# Fitting an antibody to a Knr4/Smi1-like domain

Charged side chains give up favorable contact with water when a binder covers them, while nonpolar ones generally benefit from burial. This site on an Actinomycetes Knr4/Smi1-like domain-containing protein presents both kinds, with acidic residues and an arginine-bearing loop around a hydrophobic patch. Our binder is an antibody Fv. All structures and outcomes here come from computation rather than measurement.

Target sequence: MLAVSWRDVVLAVLPSATLAGGASAQAVAAAGERLGAALPEDLAELLRDTGGVRGRDGVAVVWPVERIVRDNLELRADAPSGALLFFGGGDTELVGCVPTDPSCGIVAWQRRTGERRTVATDLADYVTRALAGQNRG

Starting design: VH: QVQLVQSGAEVKKPGASVKVSCKGSGYTFTLYIMHWVRQAPGQRLEWIGEITPLNGDTKYNQKFKGRVTLTVDISASTAYMELSSLRSEDTAVYYCARNMYFYAIGIWGQGTLVTVSS VL: DVVMTQSPLSLPVTPGEPASISCRSSQSLVNSDGNNMLNWYLQKPGQSPQLLIYGASNRASGVPDRFSGSGSGTDFTLKISRVEAEDVGVYYCMQNLHDPYTFGQGTKVEIK

Predicted complex (target, then binder):
């Protein structure tokens, strides 16, 4: 039995979702080099399959790989933090993970305060929840 | 290099309005919240409010009772603060300031002196 | 509003001597993650404020290690281990947990 692709998972939850073209394996590996650590494997697979995920109204669920690199490097230069990896979010929150501690799951940080909450157990749960919330319209 | 450059000093009469601009450069404008803070002569710093450039959402210090309006022009990387119904006690230096990540107001503009006198 | 109270309000110093500034808040500044939302700024004469310390104890980029912050909850301290002439100005604490954000009165540090 073969695993379904990230493309299939996204479109099953929200057929109107917008997917970017898949990132090359080289682009994903280079992102890890620039960020100082390989991306988590589930995120790397998602980026290779989809290149990023947007919902119905264009809200970014998972950023394209180049935005992930750019925004994380900019935020790290502002405050030395190193342990966090952001890959999504909307107007009020940044969403990401702690690659050195996967038990944290997927975390949202309030842009204003930095306060955090766990929003999903893993990337697949996060993508499913984020897209399912957009089915109501 | 990160910079916030504000518009020049203004002299206003009581009852008028003032609009101060703050142009950001050297960073991704929509990634950070912009704050406005003022300092009347010899007084402590006073937070006026903030705007989230990505969506235009604002929070205001209630002290200003709806006299303040914060806006942004994303294409120009510029934030604006408009203060209406000016009083003499509004004489102050007005600062824009960008947050540092999420934790603190970190980068400040050079300040704009607004003088309100009859 | 959360009241931020600094002590002393005026601090004449001799260069090379230590200095200590206290900040007390009327409410706890501990957020839901256990972090203290207390920051320290220096405003040198004729300049905009500059961030020194965020989260009670973290030095901002480029700030010399003679500056240190400590404390938690409602009581916080900024220390300068050896004051230099360039450290003159007004020091403010600020809280960014409760709306509206509020600053202390300021502590004017000057060479005597």
């Amino acid at each position: 039995m073969l695993a379904v692709s990230w493309r299939d998972v996204v479109l099953a939850v929200l057929p109107s979702a917008t997917l970017a073209g898949g990132a090359s394996a080289q682009a994903v590996a280079a992102a890890g080099e620039r960020l100082g650590a390989a991306l988590p494997e589930d995120l790397a697979e998602l980026l290779r399959d989809t290149g990023g995920v947007r919902g119905r109204d264009g809200v970014a669920v998972v950023w394209p790989v180049e935005r992930i690199v750019r925004d994380n490097l900019e935020l790290r230069a502002d405050a030395p933090s190193g342990a966090l990896l952001f890959f999504g979010g909307g107007d009020t929150e940044l969403v990401g993970c702690v690659p050195t501690d996967p038990s944290c799951g997927i975390v949202a940080w309030q842009r204003r305060t930095g306060e955090r909450r766990t929003v999903a157990t893993d990337l697949a749960d996060y993508v499913t929840r984020a897209l399912a919330g957009q089915n109501r319209g | 290099q990160v910079q916030l450059v504000q518009s020049g000093a203004e002299v206003k009469k009581p009852g008028a309005s003032v609009k101060v601009s703050c142009k950001g450069s050297g960073y991704t404008f929509t990634l950070y919240i912009m704050h406005w803070v003022r300092q009347a002569p010899g007084q402590r710093l006073e937070w006026i409010g903030e705007i989230t450039p990505l969506n235009g959402d604002t929070k205001y210090n209630q002290k200003f009772k709806g006299r303040v309006t914060l806006t942004v022009d994303i294409s120009a990387s510029t934030a604006y603060m408009e203060l209406s119904s000016l009083r003499s006690e509004d004489t102050a230096v007005y600062y824009c300031a960008r947050n540092m990540y999420f934790y603190a107001i970190g980068i400040w503009g050079q300040g704009t002196l607004v003088t309100v006198s009859s | 509003d959360v009241v931020m109270t600094q002590s002393p309000l005026s601090l004449p110093v001799t260069p090379g001597e230590p200095a200590s500034i206290s900040c007390r808040s009327s409410q706890s500044l501990v957020n839901s993650d256990g972090n203290n939302m207390l920051n320290w700024y220096l405003q040198k004469p004729g300049q905009s404020p500059q961030l020194l310390i965020y989260g009670a104890s973290n030095r901002a980029s480029g700030v010399p290690d003679r500056f240190s912050g400590s404390g938690s909850g409602t009581d916080f301290t900024l220390k300068i281990s050896r004051v230099e002439a360039e450290d003159v100005g007004v020091y403010y604490c600020m809280q960014n947990l409760h709306d509206p954000y509020t600053f202390g009165q300021g502590t004017k540090v000057e060479i005597k």

H: and L: mark the binder's heavy and light chains, and unprefixed residues belong to the target. Numbering is sequential along each chain. Each candidate is made from the current lead, initially the starting design.

## The hydrophobic patch and its neighbors

Q: Put plainly, do H:Tyr27His, H:Lys59Glu, H:Phe102Asp and L:Asp99Gln help or harm binding?

A: They harm predicted binding greatly. In the lead, H:Phe102 nestles against Phe86, Leu94 and Trp109, while L:Asp99 forms a salt bridge with Arg112. Burying a carboxylate in that hydrophobic patch is plausibly costly, but the candidate has no reliable pose to confirm it.

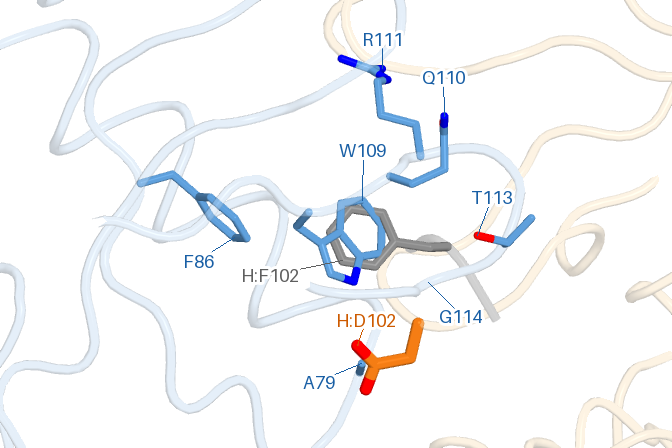
H:Phe102Asp, with the old side chain gray, the new one orange, and target residues including Phe86, Trp109 and Arg111 blue. Each close-up shows one of several predicted models, with close polar atoms joined by dashes; the text follows the consensus of the predictions, so the two can differ.

Q: Do H:Asn55Ser, H:Tyr101Phe, L:Asn31Asp and L:Asp99Ser weaken binding?

A: Yes, predicted binding falls sharply. The mutations alter the side chains that hydrogen-bond to Asp91 and pair with Arg112, remove the H:Tyr101 hydroxyl, and put an acid beside Glu115. Any could contribute, and the new contacts cannot be modelled dependably.

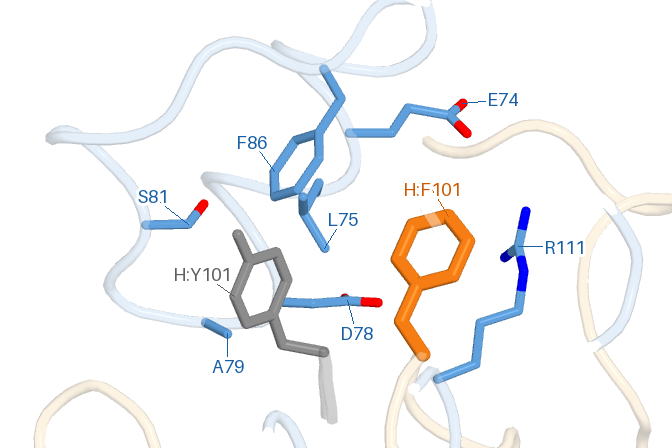
H:Tyr101Phe with target Leu75, Asp78, Ala79 and Phe86.

Q: How would binding shift with H:Asn55Asp and H:Met100Thr?

A: It is predicted to weaken greatly. H:Asn55 hydrogen-bonds to Asp91, which an aspartate might repel, and threonine may fall short of Asp78, where H:Met100 rests. Without a trustworthy pose, both explanations remain inferences.

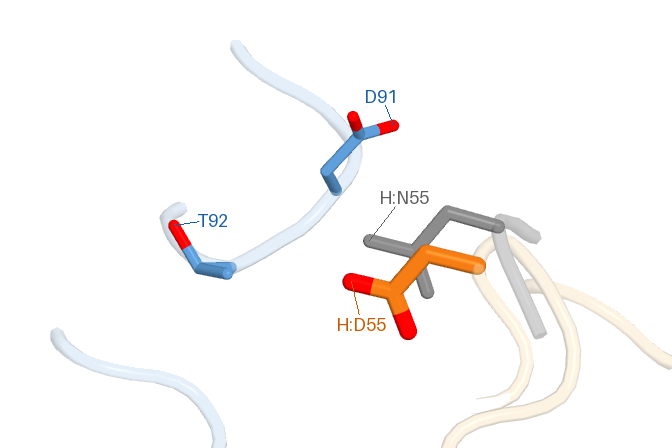
H:Asn55Asp with target Asp91 and Thr92.

Q: Is the candidate with H:Leu31Ile, H:Thr52Arg, H:Phe102Arg and L:Tyr54Phe a stronger binder than the current lead?

A: No, it is predicted to be far weaker. Arginine replaces a ring that touches the hydrophobic patch and Arg111, so it may suffer both burial and repulsion. No clear binding arrangement emerges, and the other mutations may share the blame.

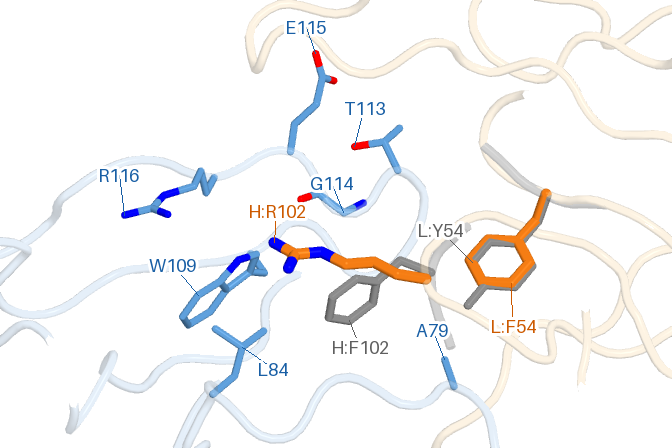
H:Phe102Arg and L:Tyr54Phe laid onto the lead's pose, with target Ala79, Trp109 and Glu115.

Q: Is H:Phe102Gln with L:Asp33Glu a neutral change for binding?

A: No, it is predicted to be very detrimental. The pair removes the ring from the patch and lengthens the side chain that hydrogen-bonds to the Arg116 backbone. Either could upset the fit, though the candidate cannot be placed with confidence.

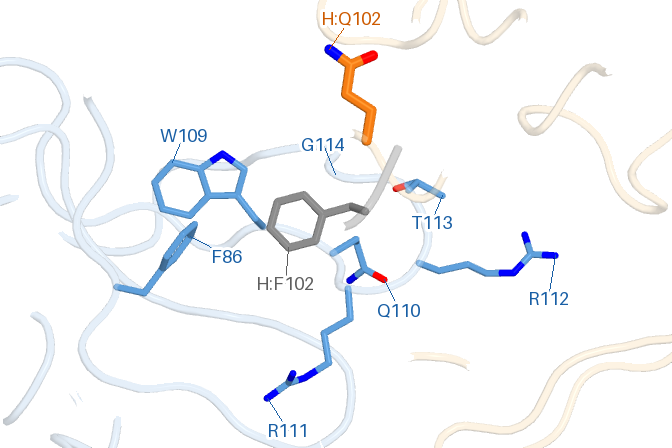
H:Phe102Gln laid onto the lead's pose, with target Phe86, Trp109 and Arg111.

## The acidic helix and surrounding loops

Q: If H:Leu31Trp, H:Tyr32His, H:Asn55Arg and L:Asp99Gln were the only differences from the lead, would binding stay the same?

A: No, it is expected to decrease. H:Leu31 and H:Tyr32 lie against the helix at Glu74 and Leu75, whereas their replacements hydrogen-bond to Arg111 in a shifted pose. H:Thr28 loses its bonds to Glu74, and the contacts of H:55 with Asp91 and L:99 with Arg112 fade. The tryptophan, now against Arg67, may be too bulky for leucine's place.

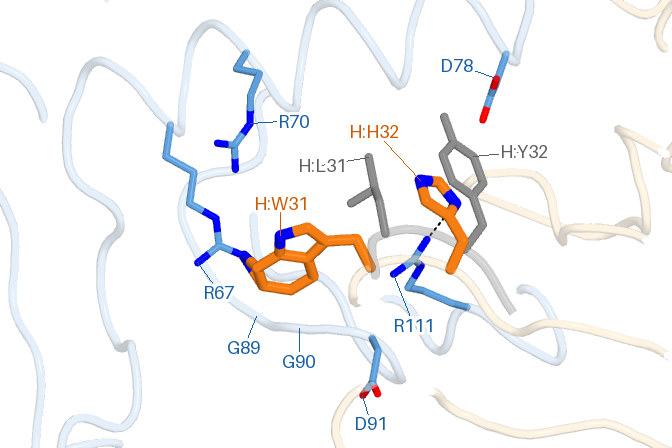
H:Leu31Trp and H:Tyr32His with target Arg67, Gly89, Gly90 and Arg111.

Q: In plain terms, do H:Ile33Glu and H:Tyr101Val help or harm?

A: They harm predicted binding severely. H:Ile33 leans on Arg111 and Arg112, and H:Tyr101 spans Leu75, Ala79 and Phe86. Valine probably covers less of that surface, and an acid near the arginines does not rescue the pair. The resulting pose is too uncertain to say more.

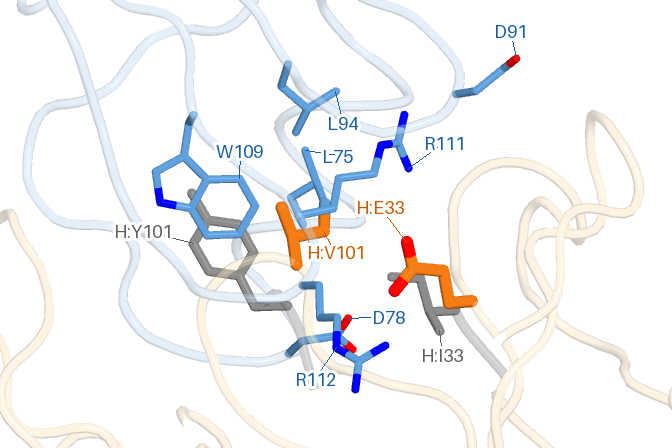
H:Tyr101Val and H:Ile33Glu with target Leu75, Trp109, Arg111 and Arg112.

Q: Do H:Tyr32Phe and H:Leu54Ala weaken binding?

A: No, they strengthen predicted binding, and this candidate becomes the current lead. Phenylalanine keeps the contacts with Glu74 and Leu75 but leaves Asp78, while alanine still touches Asp91. Less hydrophobic bulk beside that acid may help. Still, the contacts do not explain the gain, and H:Asn55 even loses its hydrogen bond.

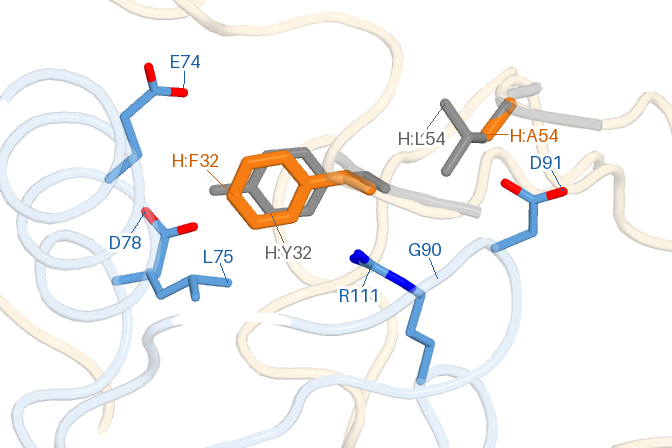
H:Tyr32Phe and H:Leu54Ala with target Glu74, Leu75, Asp78 and Asp91.

Q: How would binding shift if the binder took on H:Phe102Gln and L:Asp33Asn?

A: It would likely weaken, according to the prediction. H:Gln102 finds no lasting partner where the ring filled the patch. L:Asn33 keeps the hydrogen bond to the Arg116 backbone but loses the packing there. Reduced packing is a plausible cause.

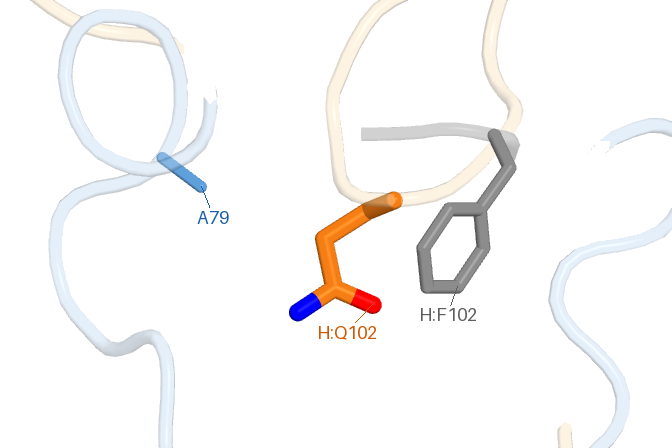
H:Phe102Gln near target Ala79, with the old binder laid onto the new pose.

Q: Is the candidate with H:Phe32Arg, H:Ile33Phe, L:Asp33Asn and L:Tyr101Trp stronger than the current lead?

A: No, predicted binding is about equivalent, so the lead stays. H:Arg32 trades helix packing for a salt bridge with Asp78 and a hydrogen bond to the Glu74 backbone. Both new rings rest on Arg112, and L:Asn33 still bonds to Arg116. Gains and losses may cancel.

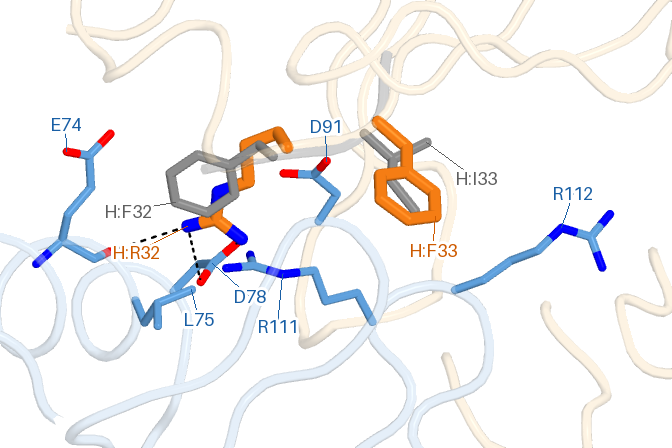
H:Phe32Arg and H:Ile33Phe with target Glu74, Asp78, Arg111 and Arg112.

Q: Are H:Leu31Tyr, H:Asn55Ser, L:Asn31Asp and L:Asp33Asn neutral as a set?

A: No, they are predicted to be detrimental. H:Tyr31 gains hydrogen bonds to Arg70 and Asp71 but leaves Leu75, and the pose shifts. H:Ser55 loses Asp91, while the mutated light-chain residues let go of Glu115 and Arg116. The new bonds apparently cannot repay these losses.

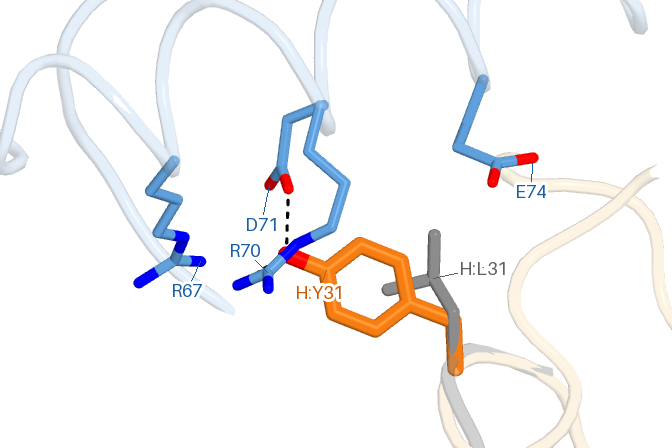
H:Leu31Tyr near target Arg70, Asp71 and Glu74, with the old binder laid onto the new pose.

## Around CDR-H3 and the target's arginine loop

Q: If only H:Asn55Ile, H:Tyr101Ile, H:Phe102Val and L:Tyr54Phe changed, would binding remain the same?

A: No, it is predicted to drop steeply. H:Ile55 and L:Phe54 preserve their positions' contacts. However, H:Ile101 keeps only Ala79 and H:Val102 only Gly114, so neither reaches Phe86 or Trp109. These smaller, branched side chains seem unable to cover the patch.

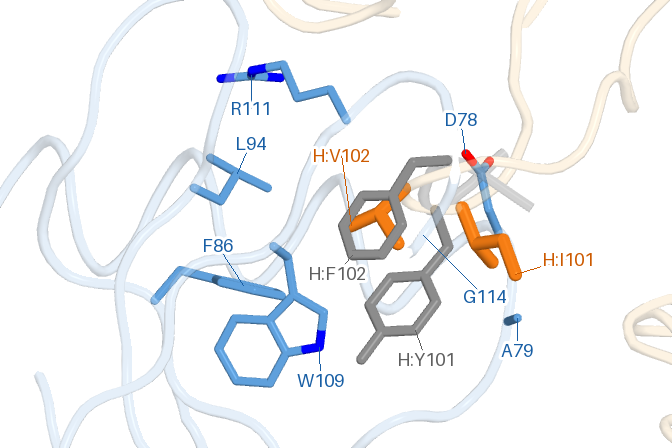
H:Phe102Val and H:Tyr101Ile with target Ala79, Phe86, Trp109 and Gly114.

Q: Simply put, do H:Thr52Val, H:Asn99Asp, L:Asn31Gln and L:Ser61Ile help or harm?

A: They harm predicted binding. L:Gln31 adds a hydrogen bond to the Thr113 backbone and L:Ile61 settles against Asp78, but H:Val52 only grazes the target and H:Asp99 has no stable partner. Losses elsewhere may outweigh the additions: H:Phe102 leaves Leu94, L:Ser32 loses its backbone bond to Glu115, and L:Asp99 loses its salt bridge.

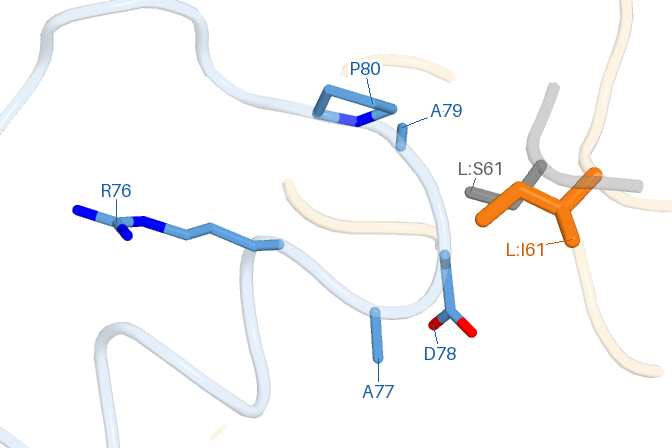
L:Ser61Ile with target Ala77, Asp78 and Ala79.

Q: Does H:Thr52Asp weaken binding?

A: No, it strengthens predicted binding and joins the current lead. Threonine only brushes Asp91, whereas aspartate forms a salt bridge with Arg111. The H:Thr30 backbone also bonds to Arg111, and H:Asn55 regains its hydrogen bond to Asp91. This lone mutation earns the credit, probably through charge pairing, even though L:Asp99 loses its salt bridge with Arg112.

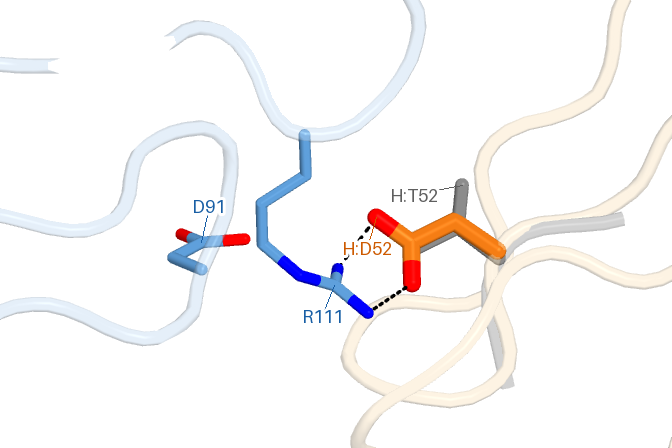
H:Thr52Asp with target Asp91 and Arg111.

Q: How would binding shift with H:Asn99Gln, H:Phe102Gln, H:Tyr103Pro and L:Asp33Asn?

A: It is predicted to strengthen, and all four pass into the current lead. H:Gln99 hydrogen-bonds to the backbone of Arg111 and Arg112, a loop the shorter asparagine hardly reaches. H:Gln102 touches Ala79 and Trp109, H:Pro103 adds Thr113 to the Gly114 contact, and L:Asn33 keeps its bond to Arg116. H:Tyr101 now also meets Trp109.

H:Phe102Gln with L:Asp33Asn fares worse on an earlier lead, so context matters. The new loop neighbors, perhaps with H:Asp52, may compensate for the missing ring.

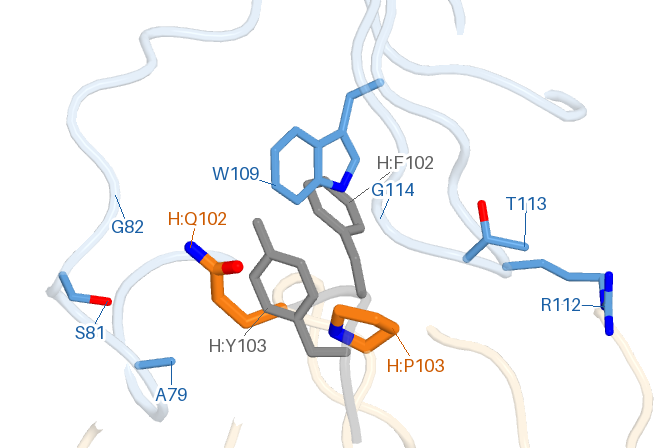
H:Phe102Gln and H:Tyr103Pro with target Ala79, Trp109, Thr113 and Gly114.

Q: Is the candidate with H:Tyr27Asp, H:Thr30Arg, H:Lys59Glu and L:Ser32Leu stronger than the current lead?

A: No, it is predicted to be far weaker. H:Arg30 keeps the backbone bond to Arg111 but brings positive charge near Arg67. L:Leu32 cannot make serine's side-chain bond to Glu115, and H:Thr28, beside the new aspartate, loses its bonds to Glu74. H:Glu59 removes a like charge near Arg112 but scarcely contacts it. The damage may well be shared.

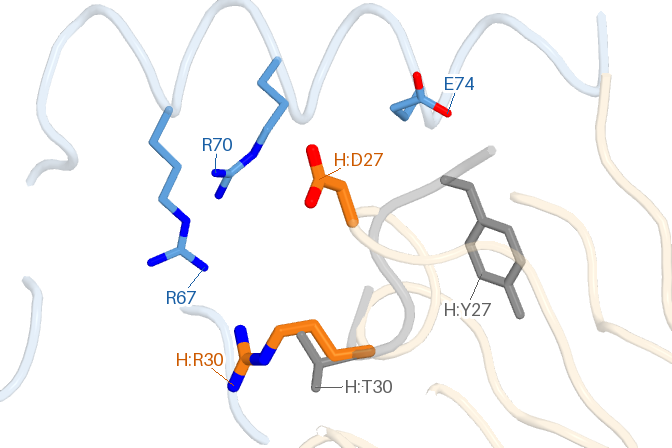
H:Thr30Arg and H:Tyr27Asp with target Arg67, Arg70 and Glu74.

## The whole interface

The best design carries H:Tyr32Phe, H:Thr52Asp, H:Leu54Ala, H:Asn99Gln, H:Phe102Gln, H:Tyr103Pro and L:Asp33Asn. Its interface is modelled with confidence, and its predicted binding is far better than the starting design's.

Final sequence: VH: QVQLVQSGAEVKKPGASVKVSCKGSGYTFTLFIMHWVRQAPGQRLEWIGEIDPANGDTKYNQKFKGRVTLTVDISASTAYMELSSLRSEDTAVYYCARQMYQPAIGIWGQGTLVTVSS VL: DVVMTQSPLSLPVTPGEPASISCRSSQSLVNSNGNNMLNWYLQKPGQSPQLLIYGASNRASGVPDRFSGSGSGTDFTLKISRVEAEDVGVYYCMQNLHDPYTFGQGTKVEIK

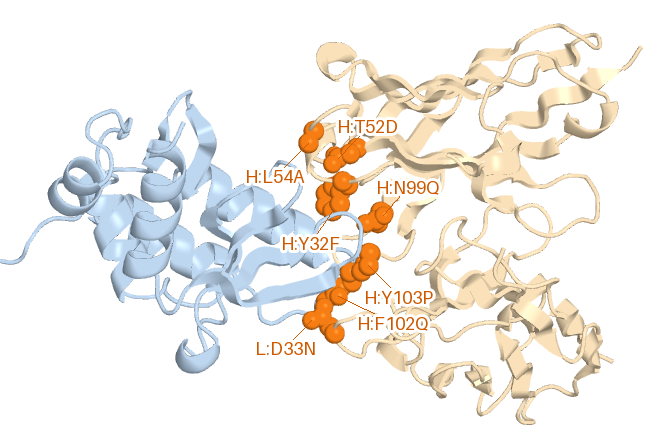
The final complex, with the target pale blue, the binder pale orange and the mutated side chains as orange spheres.

The predictions favor acids placed to pair with the target's arginines, H:Asp52 with Arg111 and H:Glu50 with Arg112, alongside an amide at H:99 long enough to reach their backbone. Of these, only H:Asp52 is tested alone. Along the helix, the favored design sets nonpolar H:Leu31 and H:Phe32 against Leu75 and bonds H:Thr28 to Glu74, with H:Arg98 pairing with nearby Asp78. Aromatic H:Tyr101 covers the hydrophobic patch, while small polar side chains at H:55, L:32 and L:33 hydrogen-bond to Asp91, Glu115 and Arg116.

Judging from combined mutations, the predictions disfavor charge at H:102, smaller branched residues at H:101, large rings at H:31 and positive charge near Arg67. They favor glutamine at H:102 only in the company of H:Asp52, H:Gln99 and H:Pro103, and otherwise prefer to keep phenylalanine on the patch.